Side-chain swaps in a nanobody against a Halodesulfovibrio ArsR family regulator

The target is an ArsR family transcriptional regulator from Halodesulfovibrio.

Target sequence, possibly a single domain of the protein: MTTHKLPLKMSIAQIFTDQAPRTKHHVFVELKSSYGTEKQFTRDTIENHLMSLKAVGILKAEEARLTARNELVQAYVITSFGLSKLASKLN

Starting nanobody, numbered sequentially along the chain: DVQLQASGGGSVQAGGSLRLSCVASQNLSTYTVWGWYRQVPGSQRERVALILVGYTNYAGSVEGRFTISRDNAKNSIYLQMNNLKPEDSAVYYCRAQYVTAYWGQGTQVTVSS

Structure prediction before any mutation:
């Protein structure tokens, strides 16, 4: 039985379940093969989702990272509440 | 396309144990959320256990008796079911989710008094 792709925000949240700190750039690269043809798939949209997940407490901010291009980017990591909430939404 | 194969079901007496396995037909992302669900004919499918990379969750009725585990190298999850009760009798299905969700065909567990 085939099912539809998950909403982008859900797939974004799952990337953080290994509890590693990550930026919008990691998320973009990871999901490009799955969502890259969708018009809304941009680093700006991804960061808006990350900020939304932070606002509800699923993610928290980590120290900003400096990229190889000298860009300062926000890193995020999942919270204990976020792991529990994500498991709840998957049910 | 990904196929999940659930196995390890069977008949046991109450108090017995079974170990279920679920294997994916190809490599799945380490971000995959896996789960075991069960269904009795005529009822809704209910979640039994979930496993994420750093988190497990169980239905209250099986907590302390069932343990979900994952082996990423084998693209597999397991459900160790101890102290089985007649109420645990059902078809057990595995599910894997990342970007899309896949379901296994199920394996029958029958627990007799």

All structures and effects on binding here are computed predictions, and none has been tested experimentally.

Round 1 is T30P + G54S. Carrying these swaps, the modeled complex appears more stable than with the starting design. Binder position 30, in CDR1, makes no consistent contact with the target as either threonine or proline, and position 54, in CDR2, only grazes target Gln19 before and after. The contacts therefore don't explain the gain. Proline and serine both restrict the backbone more than the residues they replace, so the loops may be better preorganized, but neither swap can be credited alone. Both carry forward in the best design so far.

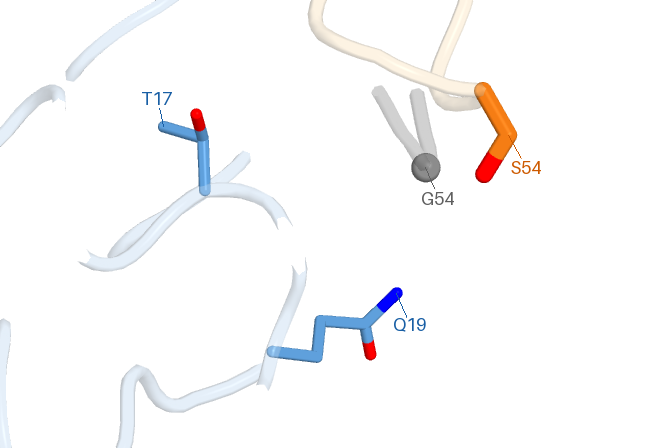
G54S beside target Thr17 and Gln19, with the old side chain in gray, the new one in orange and target residues in blue. In every panel, a dashed line is a polar contact in that particular model; the discussion ignores those that don't recur across predictions.

Round 2 tries Y98R in CDR3. Predicted affinity drops sharply from that of the best design so far. Binder Tyr98 lies against Gln14 and Ile15 on a target helix and hydrogen bonds to target Glu30. Arginine might look like a good partner for that glutamate, yet the variant has no reliable modeled binding position, so there are no new contacts to read. A flexible, charged chain is probably a poor substitute for a flat ring against Ile15. Tyr98 stays.

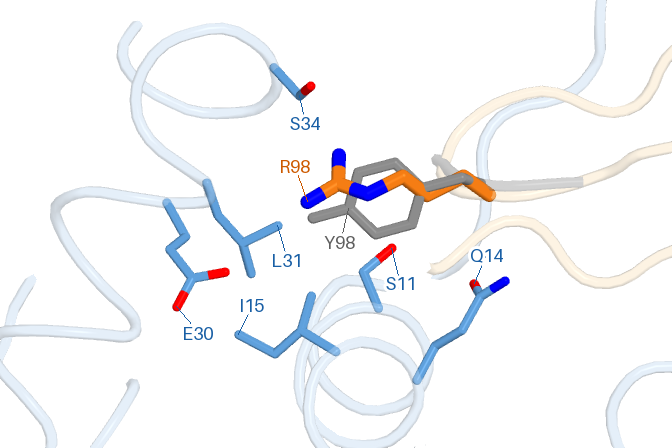
Y98R with target Ser11, Gln14, Ile15, Glu30, Leu31 and Ser34.

Round 3 combines Y31Q + V99G. Relative to the best design so far, the pair is predicted to strongly disfavor complex formation. In CDR1, binder Tyr31 rests on target Gln14, Ile15, Arg22 and Glu30, hydrogen bonds to Arg22 and His26, and bonds to Gln14 through its backbone. In CDR3, binder Val99 nestles against target Lys5, Ser34 and Tyr35 and forms a backbone-to-backbone hydrogen bond with Leu6. The double mutant cannot be placed on the target with confidence. Losing the ring, losing the valine side chain or both could be responsible, and both swaps are dropped.

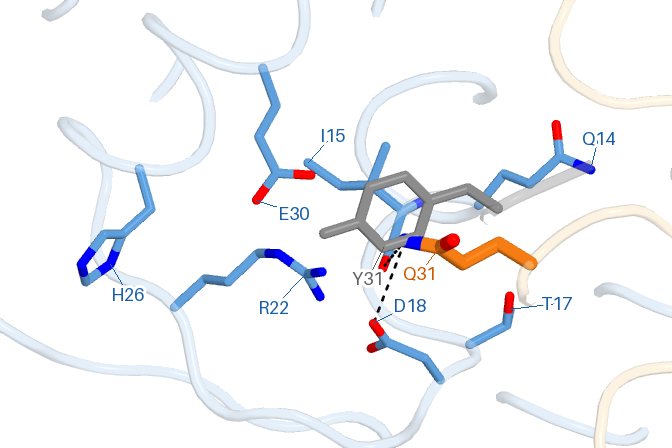
Y31Q with target Gln14, Ile15, Thr17, Asp18, Arg22, His26 and Glu30.

Round 4 makes the CDR2 mutant Y55R, and predicted binding is diminished. Binder Tyr55 covers Leu83 and Ala87 on a target helix, whereas arginine keeps Leu83 and gives up Ala87. Elsewhere, binder Asn57 picks up Ala87 and framework Arg47 gains a hydrogen bond to the backbone of target Ser88, but these evidently don't compensate. A broad ring seems to suit this nonpolar patch better than a narrow chain with a charged tip, so the tyrosine is kept.

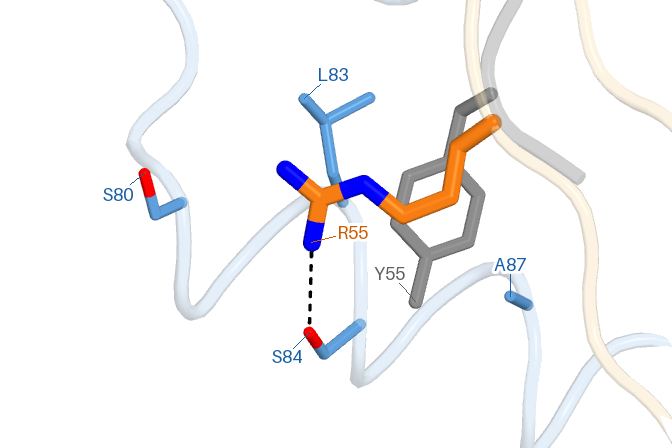
Y55R with target Ser80, Leu83, Ser84 and Ala87.

In round 5, the L52D variant shows greatly reduced predicted binding. Binder Leu52, in CDR2, only brushes target Thr17, Leu83, Ala87 and Leu90, which makes it look dispensable. With aspartate, though, no dependable model of the complex emerges. Those neighbors are mostly nonpolar, and a carboxylate among them would likely lose water without gaining a countercharge. Even a residue in light contact can sit somewhere unsuitable for a charge. Leu52 stays.

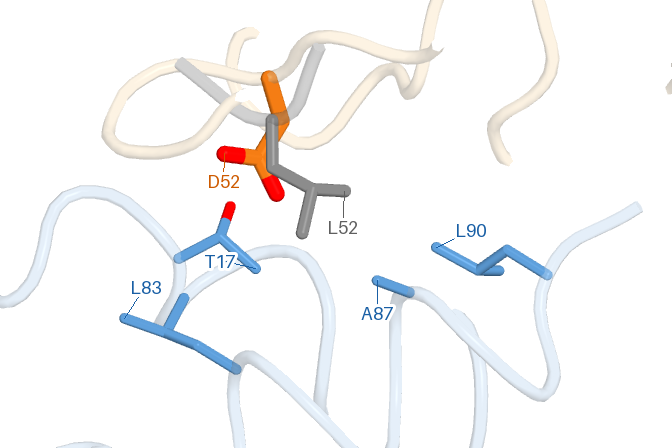
L52D, laid onto the earlier design's pose, with target Thr17, Leu83, Ala87 and Leu90.

Round 6 tests V99E. With this swap, the modeled complex appears far less stable than that of the best design so far. The valine fits against target Lys5, Ser34 and Tyr35 while its backbone pairs with Leu6. Glutamate could in principle reach for the lysine, but the variant's position on the target is too uncertain to show any contacts. My inference is that the site favors a compact, nonpolar side chain, and valine's branched shape may also encourage the extended backbone that such pairing usually needs. The swap is discarded.

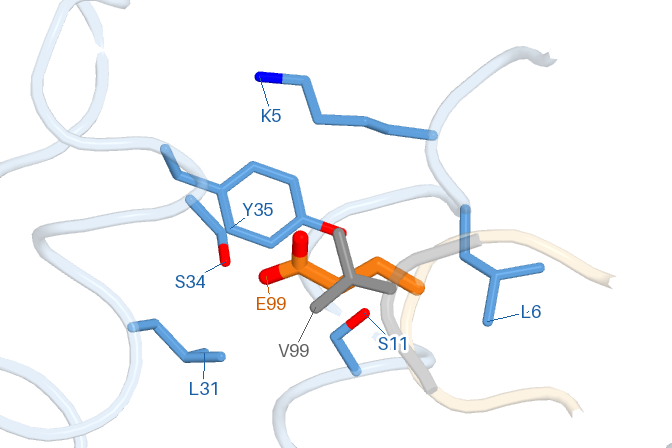
V99E, laid onto the earlier design's pose, with target Lys5, Leu6, Ser11, Leu31, Ser34 and Tyr35.

Round 7 is Y98A. Affinity is predicted to be greatly reduced. The tyrosine's packing against target Gln14 and Ile15 and its hydrogen bond to Glu30 give way to faint contact with Leu6 and Gln14. Next door, binder Gln97 also loses a hydrogen bond to target Gln14. Since alanine adds no charge, this suggests that the tyrosine side chain itself is valuable, both for its own contacts and for holding its neighbor in place. Tyr98 is retained.

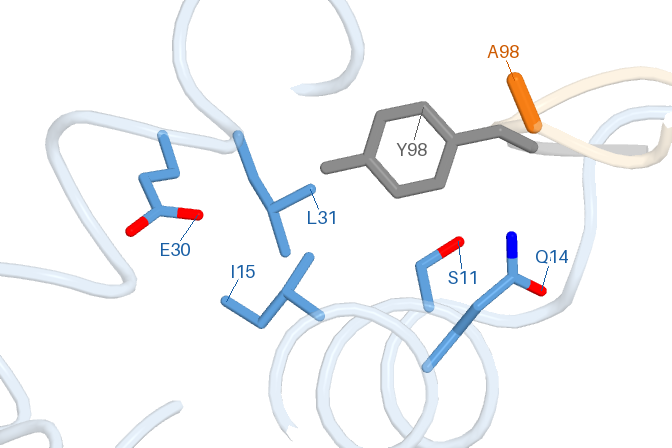
Y98A with target Ser11, Gln14, Ile15, Glu30 and Leu31.

Round 8 tries V33L in CDR1. Compared with the best design so far, it seems to disfavor complex formation in the model. Binder Val33 touches both Gln14 and Leu90 of the target, while leucine keeps only Leu90. A bigger hydrophobic residue thus reaches less of the target. Valine branches right next to the backbone and leucine one carbon farther out, so the shorter shape probably fits this space better. The leucine is not kept.

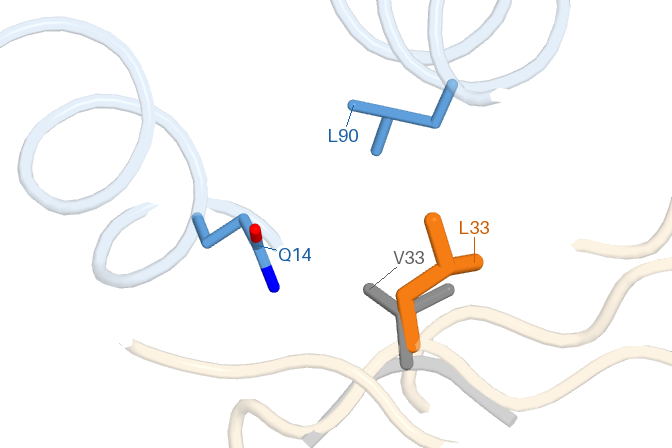
V33L between target Gln14 and Leu90.

Round 9 makes the mutant V53S + V99H, and predicted binding is greatly diminished. In CDR2, binder Val53 leans on target Thr17 and Asp18, which serine only skims. Binder His99 keeps contact with target Ser34 and Tyr35, adds Leu31 and hydrogen bonds to Ser34, but loses Lys5 and the backbone pairing with Leu6. Target Gln14 also loses its packing with binder Tyr31 and a hydrogen bond from binder Gln97. The bulkier histidine may push CDR3 out of position, although the serine could share the blame. Neither carries forward.

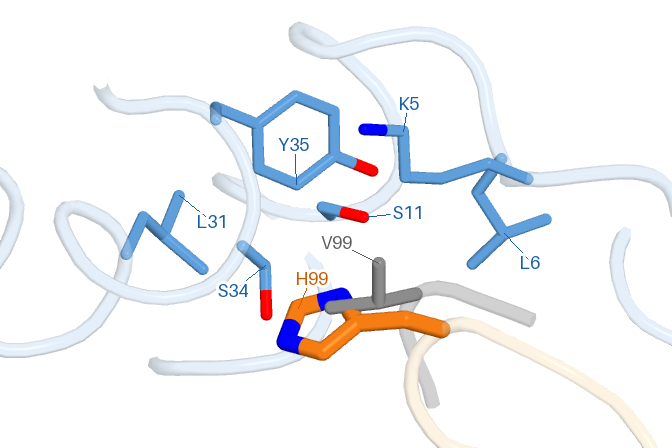
V99H with target Lys5, Leu6, Ser11, Leu31, Ser34 and Tyr35.

In round 10, the S54P + Y98H variant is predicted to bind much more weakly. Binder Ser54 has only a glancing contact with target Gln19, while Tyr98 has its packing on Gln14 and Ile15 and its bond to Glu30. With both replaced, the model gives no trustworthy arrangement. Histidine is aromatic but shorter and more polar than tyrosine, so it may be unable to cover Ile15 and reach Glu30 at once. That fits rounds 2 and 7, though the proline could also be distorting CDR2. Both are dropped.

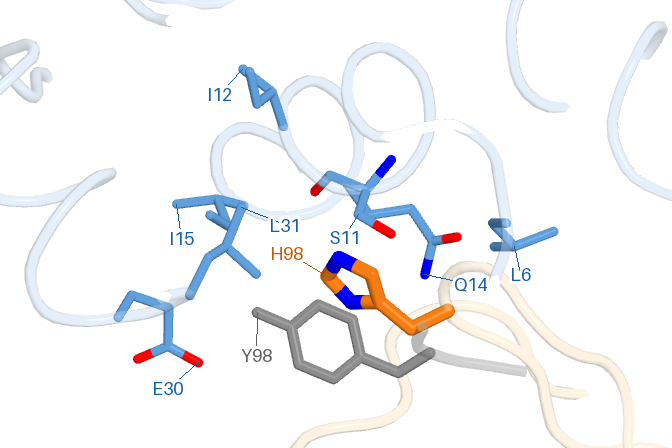
Y98H, laid onto the earlier design's pose, with target Leu6, Ser11, Ile12, Gln14, Ile15, Glu30 and Leu31.

Round 11 is Y55T. Carrying it, the modeled complex appears less stable than with the best design so far. Where the tyrosine spans target Leu83 and Ala87, threonine just reaches Leu83. Binder Asn57 again takes up Ala87, and binder Tyr37 gains a hydrogen bond to the backbone of target Leu90, without making up the loss. A long charged residue and a short polar one have now both fallen short, which points to the ring's broad surface as the useful feature. Tyr55 stays.

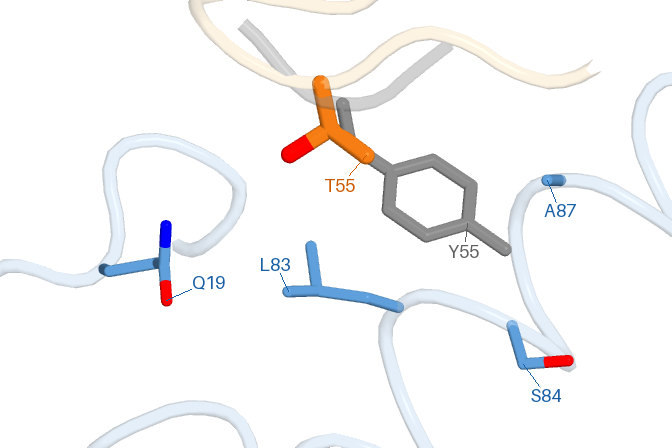
Y55T with target Gln19, Leu83, Ser84 and Ala87.

Round 12 tests T100R in CDR3. Predicted affinity improves. Binder Thr100 sits against Thr3 and Lys5 in the target's N-terminal loop, and arginine keeps those contacts while adding a hydrogen bond to the Thr3 backbone. A positive residue beside a lysine may seem unpromising, but arginine is long enough to lay its stem along a neighbor and offer its tip to a carbonyl farther away. The added bond plausibly explains the gain, and Arg100 joins Pro30 and Ser54 in the best design so far.

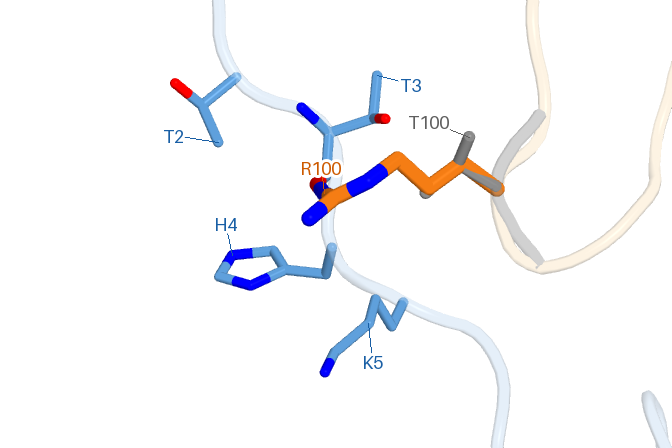
T100R with target Thr2, Thr3, His4 and Lys5.

Round 13 combines V53P + S54P. Relative to the best design so far, these swaps are expected to disfavor complex formation. Binder Val53 rests against target Thr17 and Asp18, whereas Pro53 only grazes Thr17. Pro54 adds a faint touch of Thr17 to the faint one with Gln19. The lost packing is a plausible cost, and consecutive prolines may also force an awkward turn, but the two swaps can't be separated. Val53 and Ser54 remain.

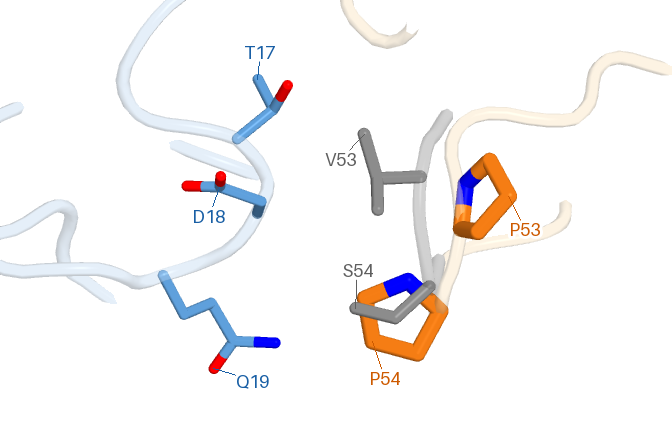
V53P + S54P with target Thr17, Asp18 and Gln19.

Round 14 makes the mutant Y31F, and predicted binding is essentially preserved. Removing the hydroxyl costs the hydrogen bonds to target Arg22 and His26. Phenylalanine still lies against Gln14, Ile15 and Glu30, now also rests on Arg22, and keeps the backbone bond to Gln14. The ring therefore seems to do most of the work, perhaps because the hydroxyl's bonds only replace those it would make with water. With no gain, Tyr31 stays.

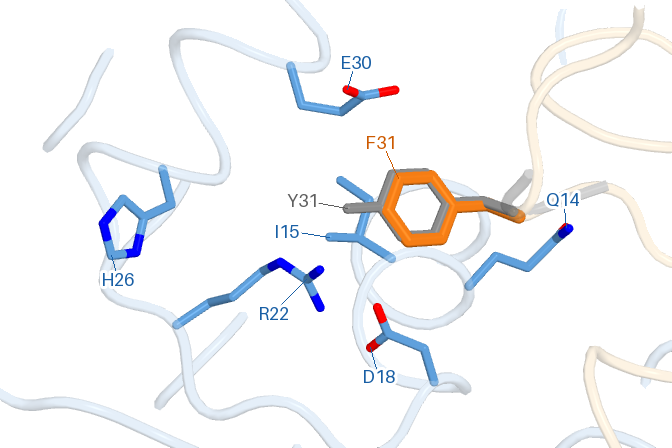
Y31F with target Gln14, Ile15, Asp18, Arg22, His26 and Glu30.

In round 15, the Y31K variant shows much weaker predicted binding. Lysine forms a salt bridge with target Glu30 and keeps the Ile15 contact and the backbone bond to Gln14. However, it loses the ring's packing against Gln14 and Glu30 and the bonds to Arg22 and His26, and it puts a positive charge close to Arg22. Since phenylalanine manages without those hydrogen bonds, lost packing and charge repulsion are the likelier causes. The lysine is discarded.

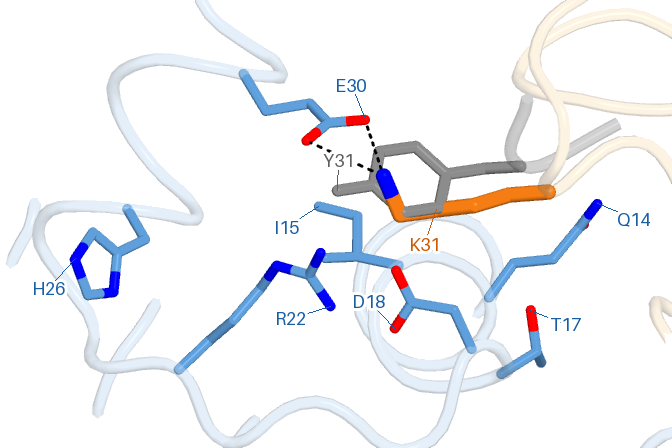
Y31K with target Gln14, Ile15, Thr17, Asp18, Arg22, His26 and Glu30.

Round 16 is V33T. With this swap, the modeled complex appears more stable than that of the best design so far. Threonine keeps the contact with target Leu90 and replaces valine's packing against Gln14 with a hydrogen bond. Gln14 in turn loses its bonds to the backbone of binder Tyr31 and the side chain of binder Gln97, so this is an exchange of partners, and simply tallying bonds would not explain it. Unlike leucine, threonine preserves valine's shape, and it probably benefits from offering a methyl group to the nonpolar neighbor and a hydroxyl to the polar one. The swap is kept.

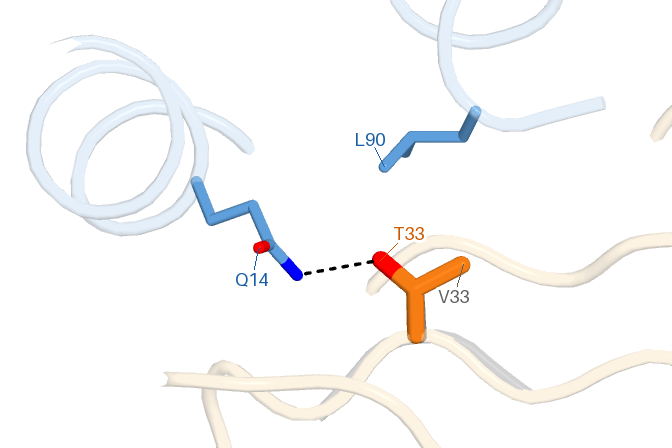
V33T between target Gln14 and Leu90.

The best design overall carries T30P + V33T + G54S + T100R. It is predicted to bind far better than the starting nanobody, and its interface is modeled with confidence.

Final sequence: DVQLQASGGGSVQAGGSLRLSCVASQNLSPYTTWGWYRQVPGSQRERVALILVSYTNYAGSVEGRFTISRDNAKNSIYLQMNNLKPEDSAVYYCRAQYVRAYWGQGTQVTVSS

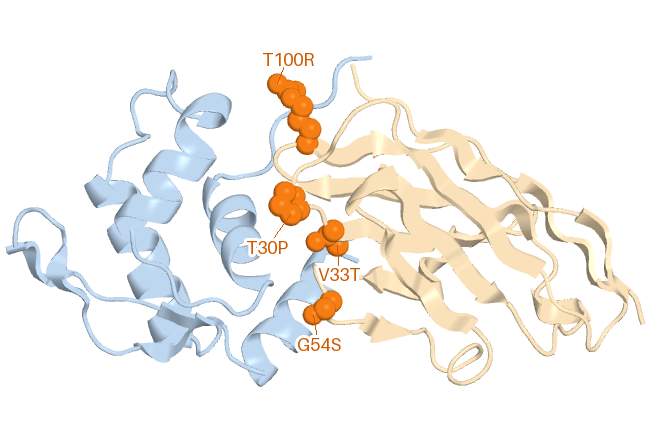
The whole final complex, with the target in pale blue, the binder in pale orange and the side chains that differ from the start as orange spheres.

For this target, the predictions favor aromatic rings at binder positions 31 and 98, around target Gln14, Ile15 and Glu30. Tyrosine or phenylalanine serves at 31, while nothing tried matches tyrosine at 98. Beside them, they favor compact Val99, with its backbone paired to target Leu6, and Arg100 reaching the backbone of target Thr3. Position 33 does best with small, branched threonine between target Gln14 and Leu90. In CDR2, the models favor nonpolar Leu52, the ring of Tyr55 over target Leu83 and, less certainly, Val53 against target Thr17 and Asp18. Pro30 and Ser54 are supported only as a pair. Binder Arg47, Leu50 and Gln97 also contact the target but were never varied.

The predictions argue against shrinking the side chains at 55 and 98, putting leucine at 33 or placing prolines at both 53 and 54. They also disfavor the charges tried at 31, 52, 55, 98 and 99, even where an opposite charge waits nearby on the target. The single swaps that help in these models keep their existing neighbors and offer one of them a hydrogen bond.